# Substitutions in a minibinder against a NusB/RsmB/TIM44 domain

The starting design is a 94-residue minibinder that lies across a largely helical bacterial NusB/RsmB/TIM44 domain-containing protein, mainly using its first and fourth helices.

Target sequence: MNVKQRINARKVILSYIYQYCFFNNLQSQDLVAVESLFIGNIFKTDNERFDTAKKDYLKDIKAYLKGPETEEDLLAFVDLFFNERDKEDIDFDYMAKIGLTFVKHIPEITDKVNALTESFKFDQMDTIDQALFILGYTERIELETPKEILINEMIELAKRYSDDGSPKLLNGIMHKIVNNIS

Starting design: DEDIEEEYTFLTESLKSIVIELAGFDDDDVEALDKVEKKVLSKKKITRKDIRKLVKEGFDDLDSEKKEIITLFYRIVVAFKFRYRIAKDVSDDD

In silico complex, binder last:
């Protein structure tokens, strides 16, 4: 395993965590609206390819609502987007350690972030920032990544995928969370 | 690869046609939607608040319910484009 394989794995599992957060945050009227867009109007299109794609997309939504239960669920996600050569550049053992555990850590990271903020709460954060906190906290708990490396990698992901303010937010809050785990 | 990009594009254009029917858009509304879409898709990083602002600016007299549907549609499009962006980042030599 090399550093590139680990960096790629963080990106890939971040996208899974992001989708999980996105669809689980829609547990209200918005989820009904998403289902109406995909199910309620399927017969209004005469394109069979579109109907197949809608069914596959709906399967994805249901899988994201549950989160991955097995390594096969994570492999299925990877198989959708990566050929065999690209898969060799992804640290799957890392993905499994994060992917099979991040859901159970969400209540605790939510409470820790909420304890450190006054003006906003975790459920009010942009979905990508929620995913970054979940990823960073989960890796801190489940792996032996040195604290400074972990925080720096989360900041780099925020710079690449999130808002201009997010690296500063992560740096301030993640340091406190990571350094105060007993 | 190109097959994933084609499938993403096909799905998003098909969902757009459903949104157009659901909202009851005429040709002027579709033209306004295309302008909003260009602004949404031109950004590398875009938030829920950004999308809502662009929809509000693009449609002066549209019902708030229809604006919410359009906002939700483009949130979904952006969310799934994120998967494509990750796949490309991993596949490319970077």
């Amino acid at each position: 395993m090399n550093v590139k394989q680990r960096i790629n794995a963080r990106k890939v599992i971040l996208s899974y965590i992001y989708q999980y957060c996105f669809f689980n945050n829609l547990q209200s009227q918005d989820l009904v609206a998403v289902e109406s867009l995909f199910i309620g109007n399927i017969f209004k299109t005469d394109n069979e390819r579109f109907d197949t794609a809608k069914k596959d997309y709906l399967k994805d939504i249901k899988a994201y609502l549950k989160g991955p239960e097995t390594e096969e669920d994570l492999l299925a996600f990877v198989d959708l987007f990566f050929n065999e050569r690209d898969k060799e550049d992804i640290d799957f053992d890392y993905m499994a350690k994060i992917g099979l555990t991040f859901v159970k850590h969400i209540p605790e990271i939510t409470d820790k972030v909420n304890a450190l903020t006054e003006s906003f709460k975790f459920d009010q954060m942009d979905t990508i920032d929620q995913a970054l906190f979940i990823l960073g906290y989960t890796e801190r708990i489940e792996l032996e990544t040195p604290k400074e490396i972990l925080i720096n990698e989360m900041i780099e992901l925020a710079k690449r995928y999130s808002d201009d303010g997010s690296p500063k937010l992560l740096n301030g809050i993640m340091h406190k969370i990571v350094n105060n785990i007993s | 690869d190109e097959d994933i990009e084609e499938e993403y594009t096909f799905l998003t254009e098909s969902l757009k046609s459903i949104v157009i029917e659901l909202a009851g858009f005429d040709d002027d509304d579709v033209e306004a939607l295309d302008k909003v879409e260009k602004k949404v898709l031109s950004k590398k990083k875009i938030t829920r608040k950004d999308i809502r602002k662009l929809v509000k600016e693009g449609f002066d007299d549209l019902d708030s319910e229809k604006k919410e549907i359009i906002t939700l549609f483009y949130r979904i499009v952006v969310a799934f484009k994120f998967r494509y962006r990750i796949a490309k980042d991993v596949s490319d030599d970077d």

Helix 1 rests against target F38 and F50. Helix 4 runs from target A33 and V34, past Y18 and F22, to F82 and Y161. Nothing here is measured: every structure and outcome is a prediction.

Each mutant is compared with the parent sequence, the best design so far. Substitutions always refer to the binder.

## S14Q and L72M

Q: Is this mutant predicted to bind more tightly or more loosely than the parent sequence?

A: Neither; it fares about as well. Binder Q14 still meets target F50, and M72 keeps target A33 and V34 while reaching L26 and D30. The extra reach brings no evident benefit, and neither substitution is kept.

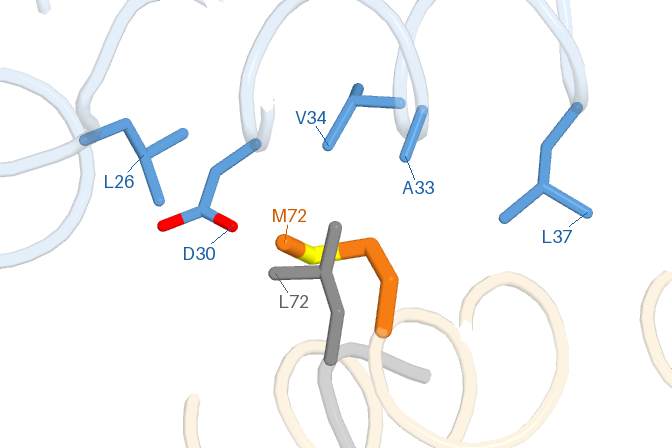
L72M by target D30, A33 and V34, with the old side chain gray, the new one orange and target residues blue. Dashes in these pictures mark polar contacts in a single prediction; the text counts only contacts that most of the models share.

## R75I and S91Y

Q: Up, down or flat: predicted binding after these substitutions?

A: Down. Isoleucine at 75 keeps target F22 but cannot replace arginine's salt bridge to target D30. Tyrosine at 91 trades a hydrogen bond with target D86 for a graze of F82. Either polar loss could matter, and both substitutions are dropped.

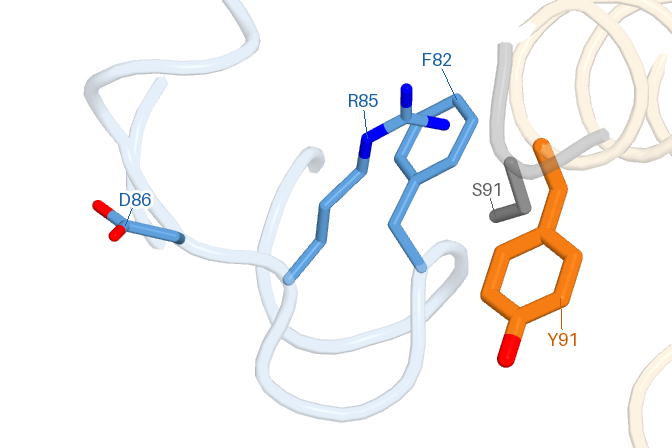
S91Y with target F82, R85 and D86.

## I76E and D89W

Q: Should we expect this mutant to bind less or more avidly?

A: Far less avidly, and the mutant is discarded. It cannot be placed reliably on the target, so we can only reason from the old contacts. Glutamate probably suits I76's oily site among target F22, V34 and F38 poorly, while tryptophan cannot form binder D89's salt bridge with target R160.

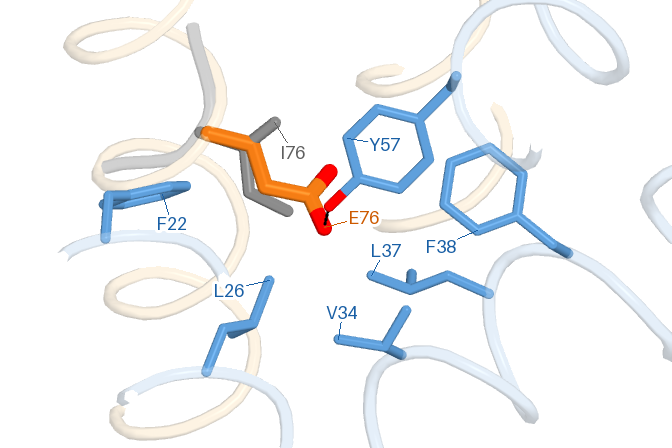
I76E with target F22, V34 and F38.

## D1G and A79F

Q: Do these substitutions improve predicted recognition of the target?

A: Yes, and this becomes the parent sequence. Binder A79 touches target Y18 and F22 and hydrogen-bonds to Q19 through its backbone; phenylalanine lies against all of them plus F23. Position 1 makes no lasting contact either way, so filling this aromatic patch is the likelier cause.

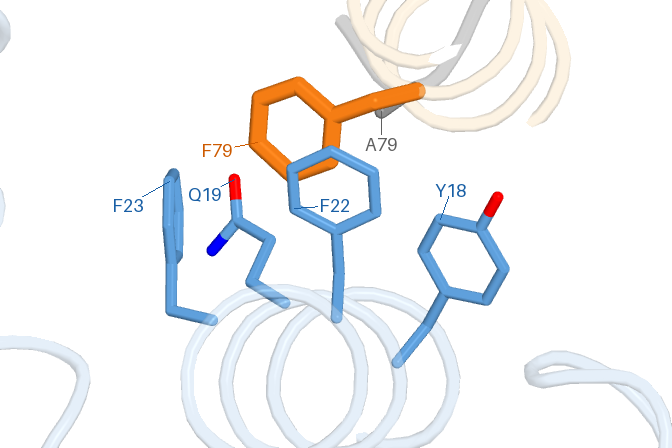
A79F among target Y18, Q19, F22 and F23.

## I4F and L72P

Q: Is the modelled binding tighter or looser?

A: Looser, so the parent sequence stays. Binder F4 gains target F81, but P72 loses target D30 and V34, keeping only A33. Proline also lacks the backbone hydrogen a helix needs and may distort helix 4.

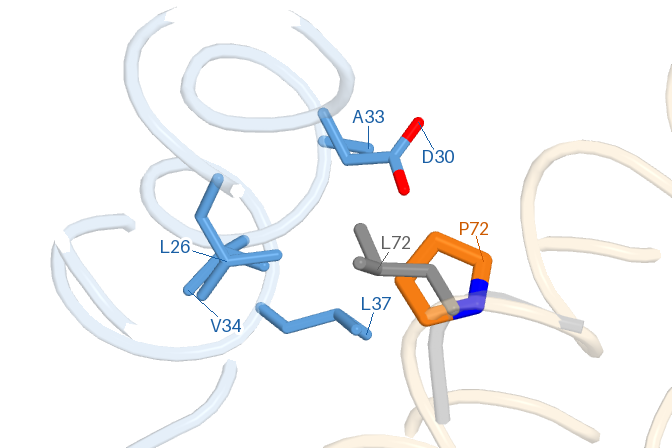
L72P beside target D30, A33 and V34.

## L11R and A87L

Q: Does predicted binding go up, go down or stay flat?

A: Up, and both are carried forward. Binder position 11 leaves target F43 and F50 to lie against Y57 and form a salt bridge with D60. At 87, alanine touches only target F82, whereas leucine adds V12, S15, F77 and F81, apparently filling a mostly hydrophobic hollow. The binder also shifts, complicating any division of credit.

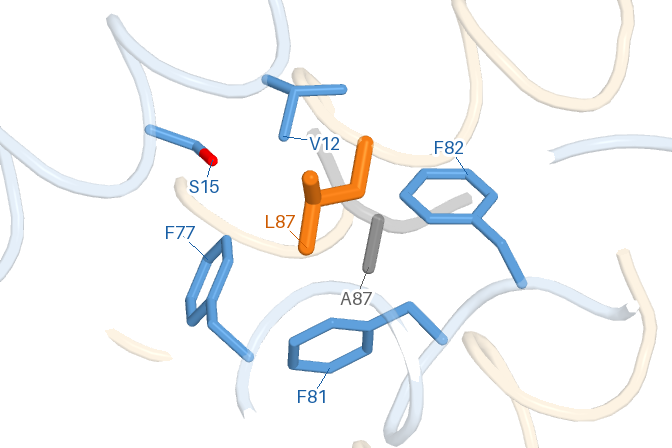
A87L among target V12, S15, F77, F81 and F82.

## S17E and L22H

Q: Would you expect less or more avid binding here?

A: More avid, by prediction, giving a new parent sequence. Binder position 17 exchanges contact with target F50 for a salt bridge to R49, while 22 moves from target I42 and F43 to N41. Charge pairing is a plausible explanation, though neither substitution is tested alone.

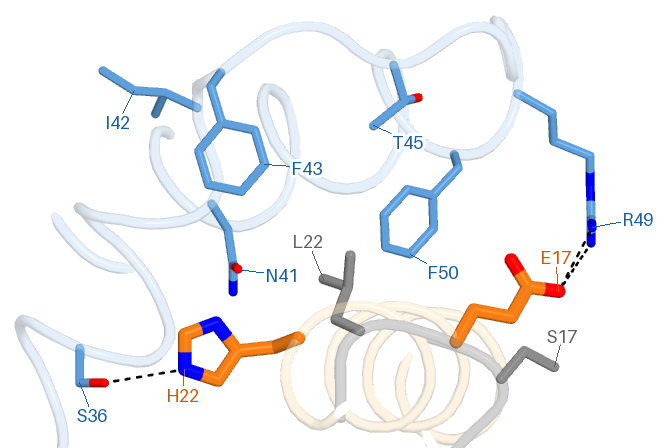
L22H and S17E with target N41, I42, F43, R49 and F50.

## L72F, D93S and D94N

Q: Does this trio confer better recognition in the prediction?

A: Yes, and all three join the parent sequence. Binder F72 keeps target A33 and V34, exchanging L26 and L37 for D30 and F38. Serine at 93 gives up a salt bridge to target K4 but hydrogen-bonds to K4 and N8, and removes a negative charge near target D89. Previously unengaged, position 94 now hydrogen-bonds to target K4 and D86.

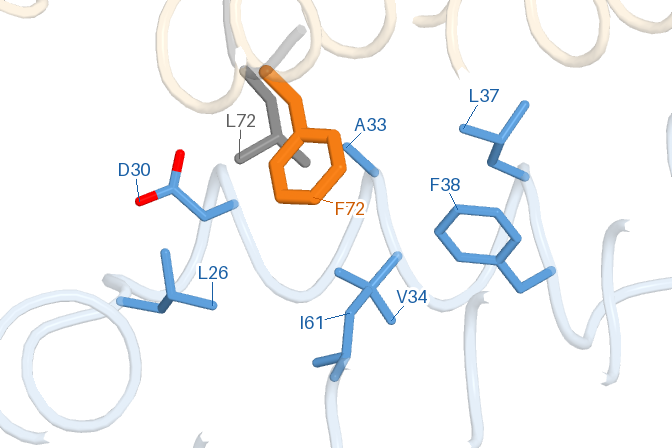
L72F with target D30, A33, V34, L37 and F38.

## K45S and R83M

Q: Tighter or looser than the parent sequence, as computed?

A: Looser, and neither is kept. Binder K45's salt bridges with target D126 and D163 give way to hydrogen bonds. Methionine at 83 touches target S15, Q19 and F77 but loses arginine's hydrogen bond to Q19 and its contact with F81. The binder shifts, and the new contacts seemingly fail to compensate.

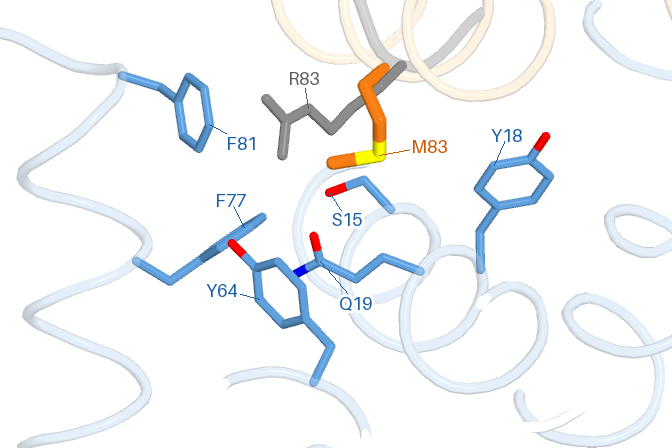
R83M with target S15, Q19, F77 and F81.

## E2V and F72L

Q: Up, down or flat for predicted binding?

A: Down, so both are dropped. Binder V2 only brushes target D79 through F82. Returning to leucine at 72 keeps target D30, A33 and V34 but loses F38, which suggests that the ring's reach is useful.

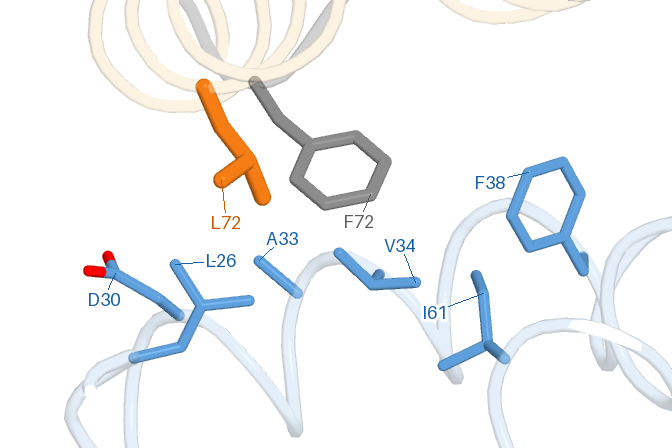
F72L with target D30, A33, V34 and F38.

## E7Y and K45S

Q: Is this variant predicted to bind less or more avidly?

A: Far less avidly; the parent sequence stands. Binder Y7 keeps target F81 but loses L80, and S45 forfeits the salt bridges to target D126 and D163. Both mutants carrying K45S decline, implicating the lost charge without isolating it.

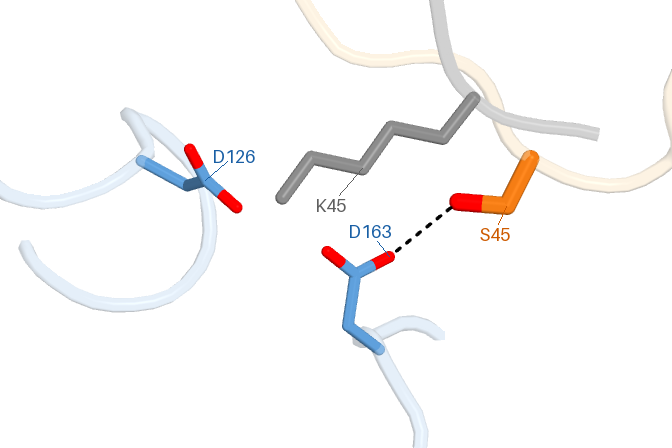
K45S near target D126 and D163.

## F82I and R83M

Q: Does computed recognition improve?

A: No, it worsens greatly, and neither is kept. Binder F82 spans target Y18, I128 and Y161, whereas isoleucine reaches only Y18. Binder M83 again lacks the hydrogen bond to target Q19. The drop exceeds that of the earlier R83M mutant, hinting that the ring at 82 matters.

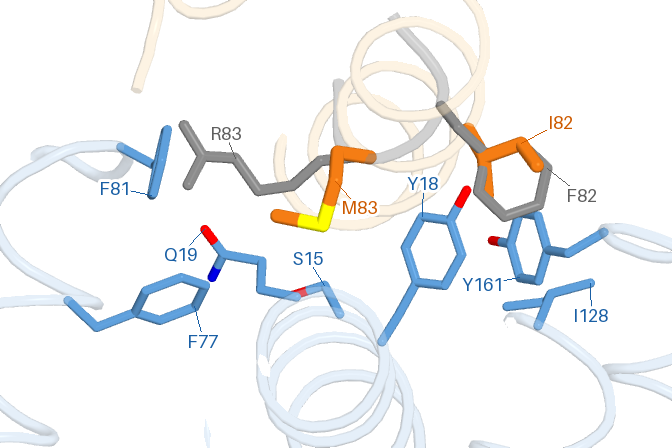
R83M and F82I with target Y18, Q19, I128 and Y161.

## R52L and R85I

Q: Does the prediction show a tighter or a looser grip?

A: Looser, and both are discarded. Binder position 52 loses only a glancing contact with target Q29. Isoleucine at 85 removes a positive charge near target R160, but also arginine's hydrogen bond to that residue's backbone. The bond may be worth more than the repulsion costs.

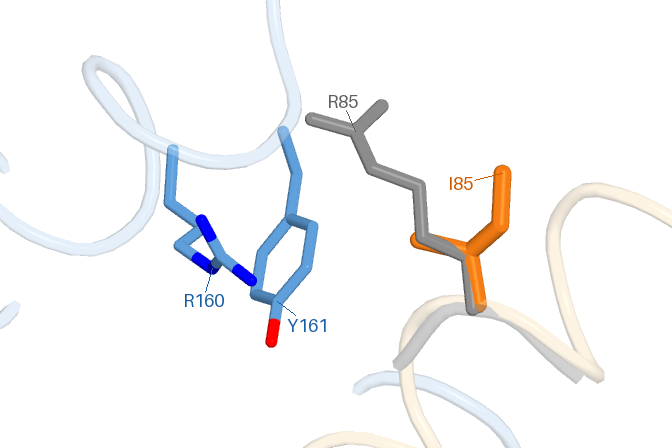
R85I beside target R160 and Y161.

## S14V, F82I and R83M

Q: Which way does predicted binding move: up, down or neither?

A: Far down, leaving the parent sequence unchanged. Binder S14 only skims target Y57, while valine settles against F50, A53 and Y57. Yet I82 and M83 lose the same contacts as before, and the added hydrophobic contact on helix 1 does not rescue them.

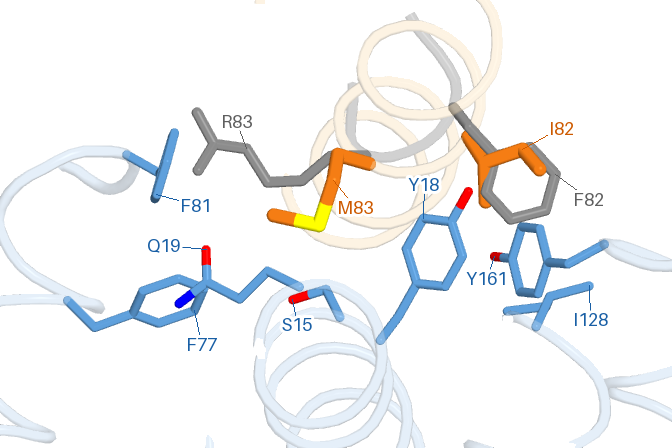
R83M and F82I with target S15, Y18, F77 and Y161.

## F79K and D89S

Q: Less or more avid, according to the prediction?

A: Less avid, so neither is kept. Binder K79 retains phenylalanine's neighbours and hydrogen-bonds to target Q19, but places a charge in an aromatic patch. Serine at 89 hydrogen-bonds to target K11 and Y161 yet loses the salt bridge to R160. Either change could be costly.

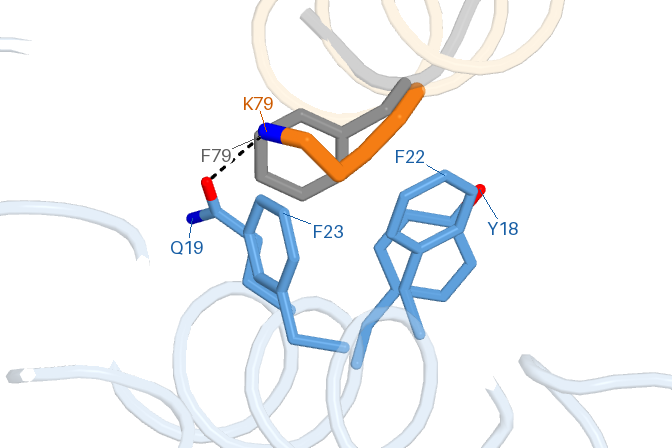
F79K among target Y18, Q19, F22 and F23.

## R75Y and S91G

Q: Is recognition expected to improve?

A: No, it worsens, and both are dropped. Binder Y75 meets target F22 but, like isoleucine earlier, loses the salt bridge to D30. Glycine at 91 gives up little contact, though it may loosen the helix. Both mutants at 75 also alter 91, so the cause remains uncertain.

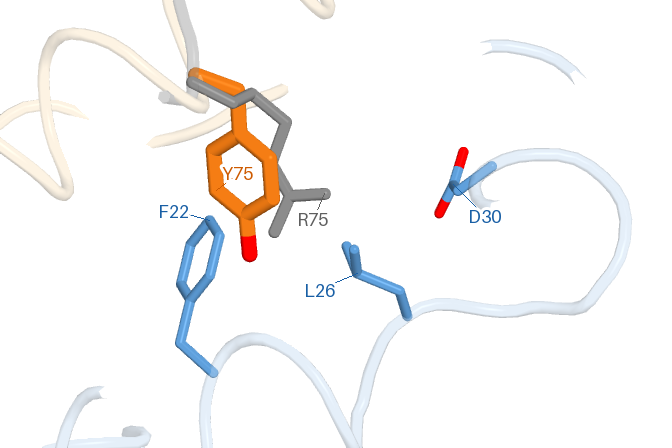
R75Y with target F22, L26 and D30.

## I18L and K45L

Q: Is this mutant modelled as binding more tightly or more loosely?

A: More loosely; the parent sequence stays. Leucine at 18 keeps target F38 and K54, swapping A53 for F43 and F50. Binder L45 touches target S162 and D163 but cannot form lysine's salt bridges, the likelier cost given the K45S mutants.

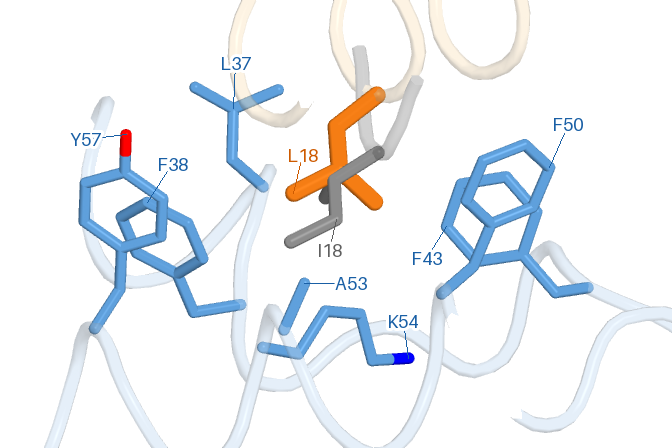
I18L with target F38, F43, F50, A53 and K54.

## The best design

The best design carries D1G, L11R, S17E, L22H, L72F, A79F, A87L, D93S and D94N. It is predicted to bind far better than the start, with a confidently modelled interface.

Final sequence: GEDIEEEYTFRTESLKEIVIEHAGFDDDDVEALDKVEKKVLSKKKITRKDIRKLVKEGFDDLDSEKKEIITFFYRIVVFFKFRYRILKDVSDSN

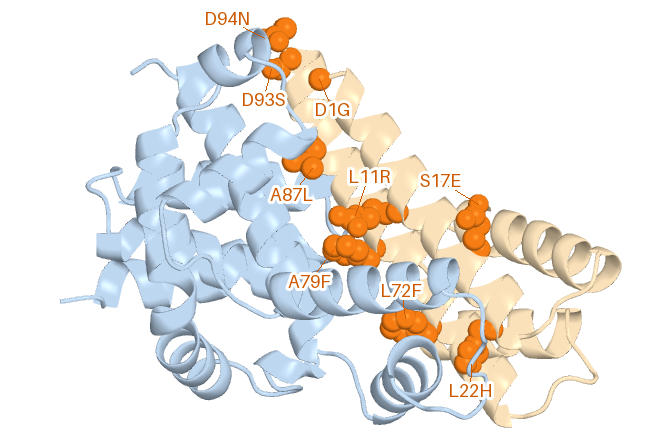
The final complex, with the target pale blue, the binder pale orange and side chains that differ from the start as orange spheres.

## What this target wants

Because substitutions arrive in groups, each preference is an inference. The predictions favor large hydrophobic side chains along binder helix 4: phenylalanine at 72 reaching target F38, at 79 against target Y18, F22 and F23, and at 82 against target I128 and Y161. They also favor isoleucine at 76 and leucine at 87, the latter beside target V12, F81 and F82.

Around this core, they favor complementary charges: binder R11 with target D60, E17 with target R49, K45 with target D126 and D163, R75 with target D30, and D89 with target R160. Hydrogen bonds from binder R83 and R85, and from neutral polar residues at 93 and 94, also appear useful.

They disfavor charge at binder 76 or 79, proline at 72, a smaller side chain at 82, and giving up a salt bridge merely to touch more of the target.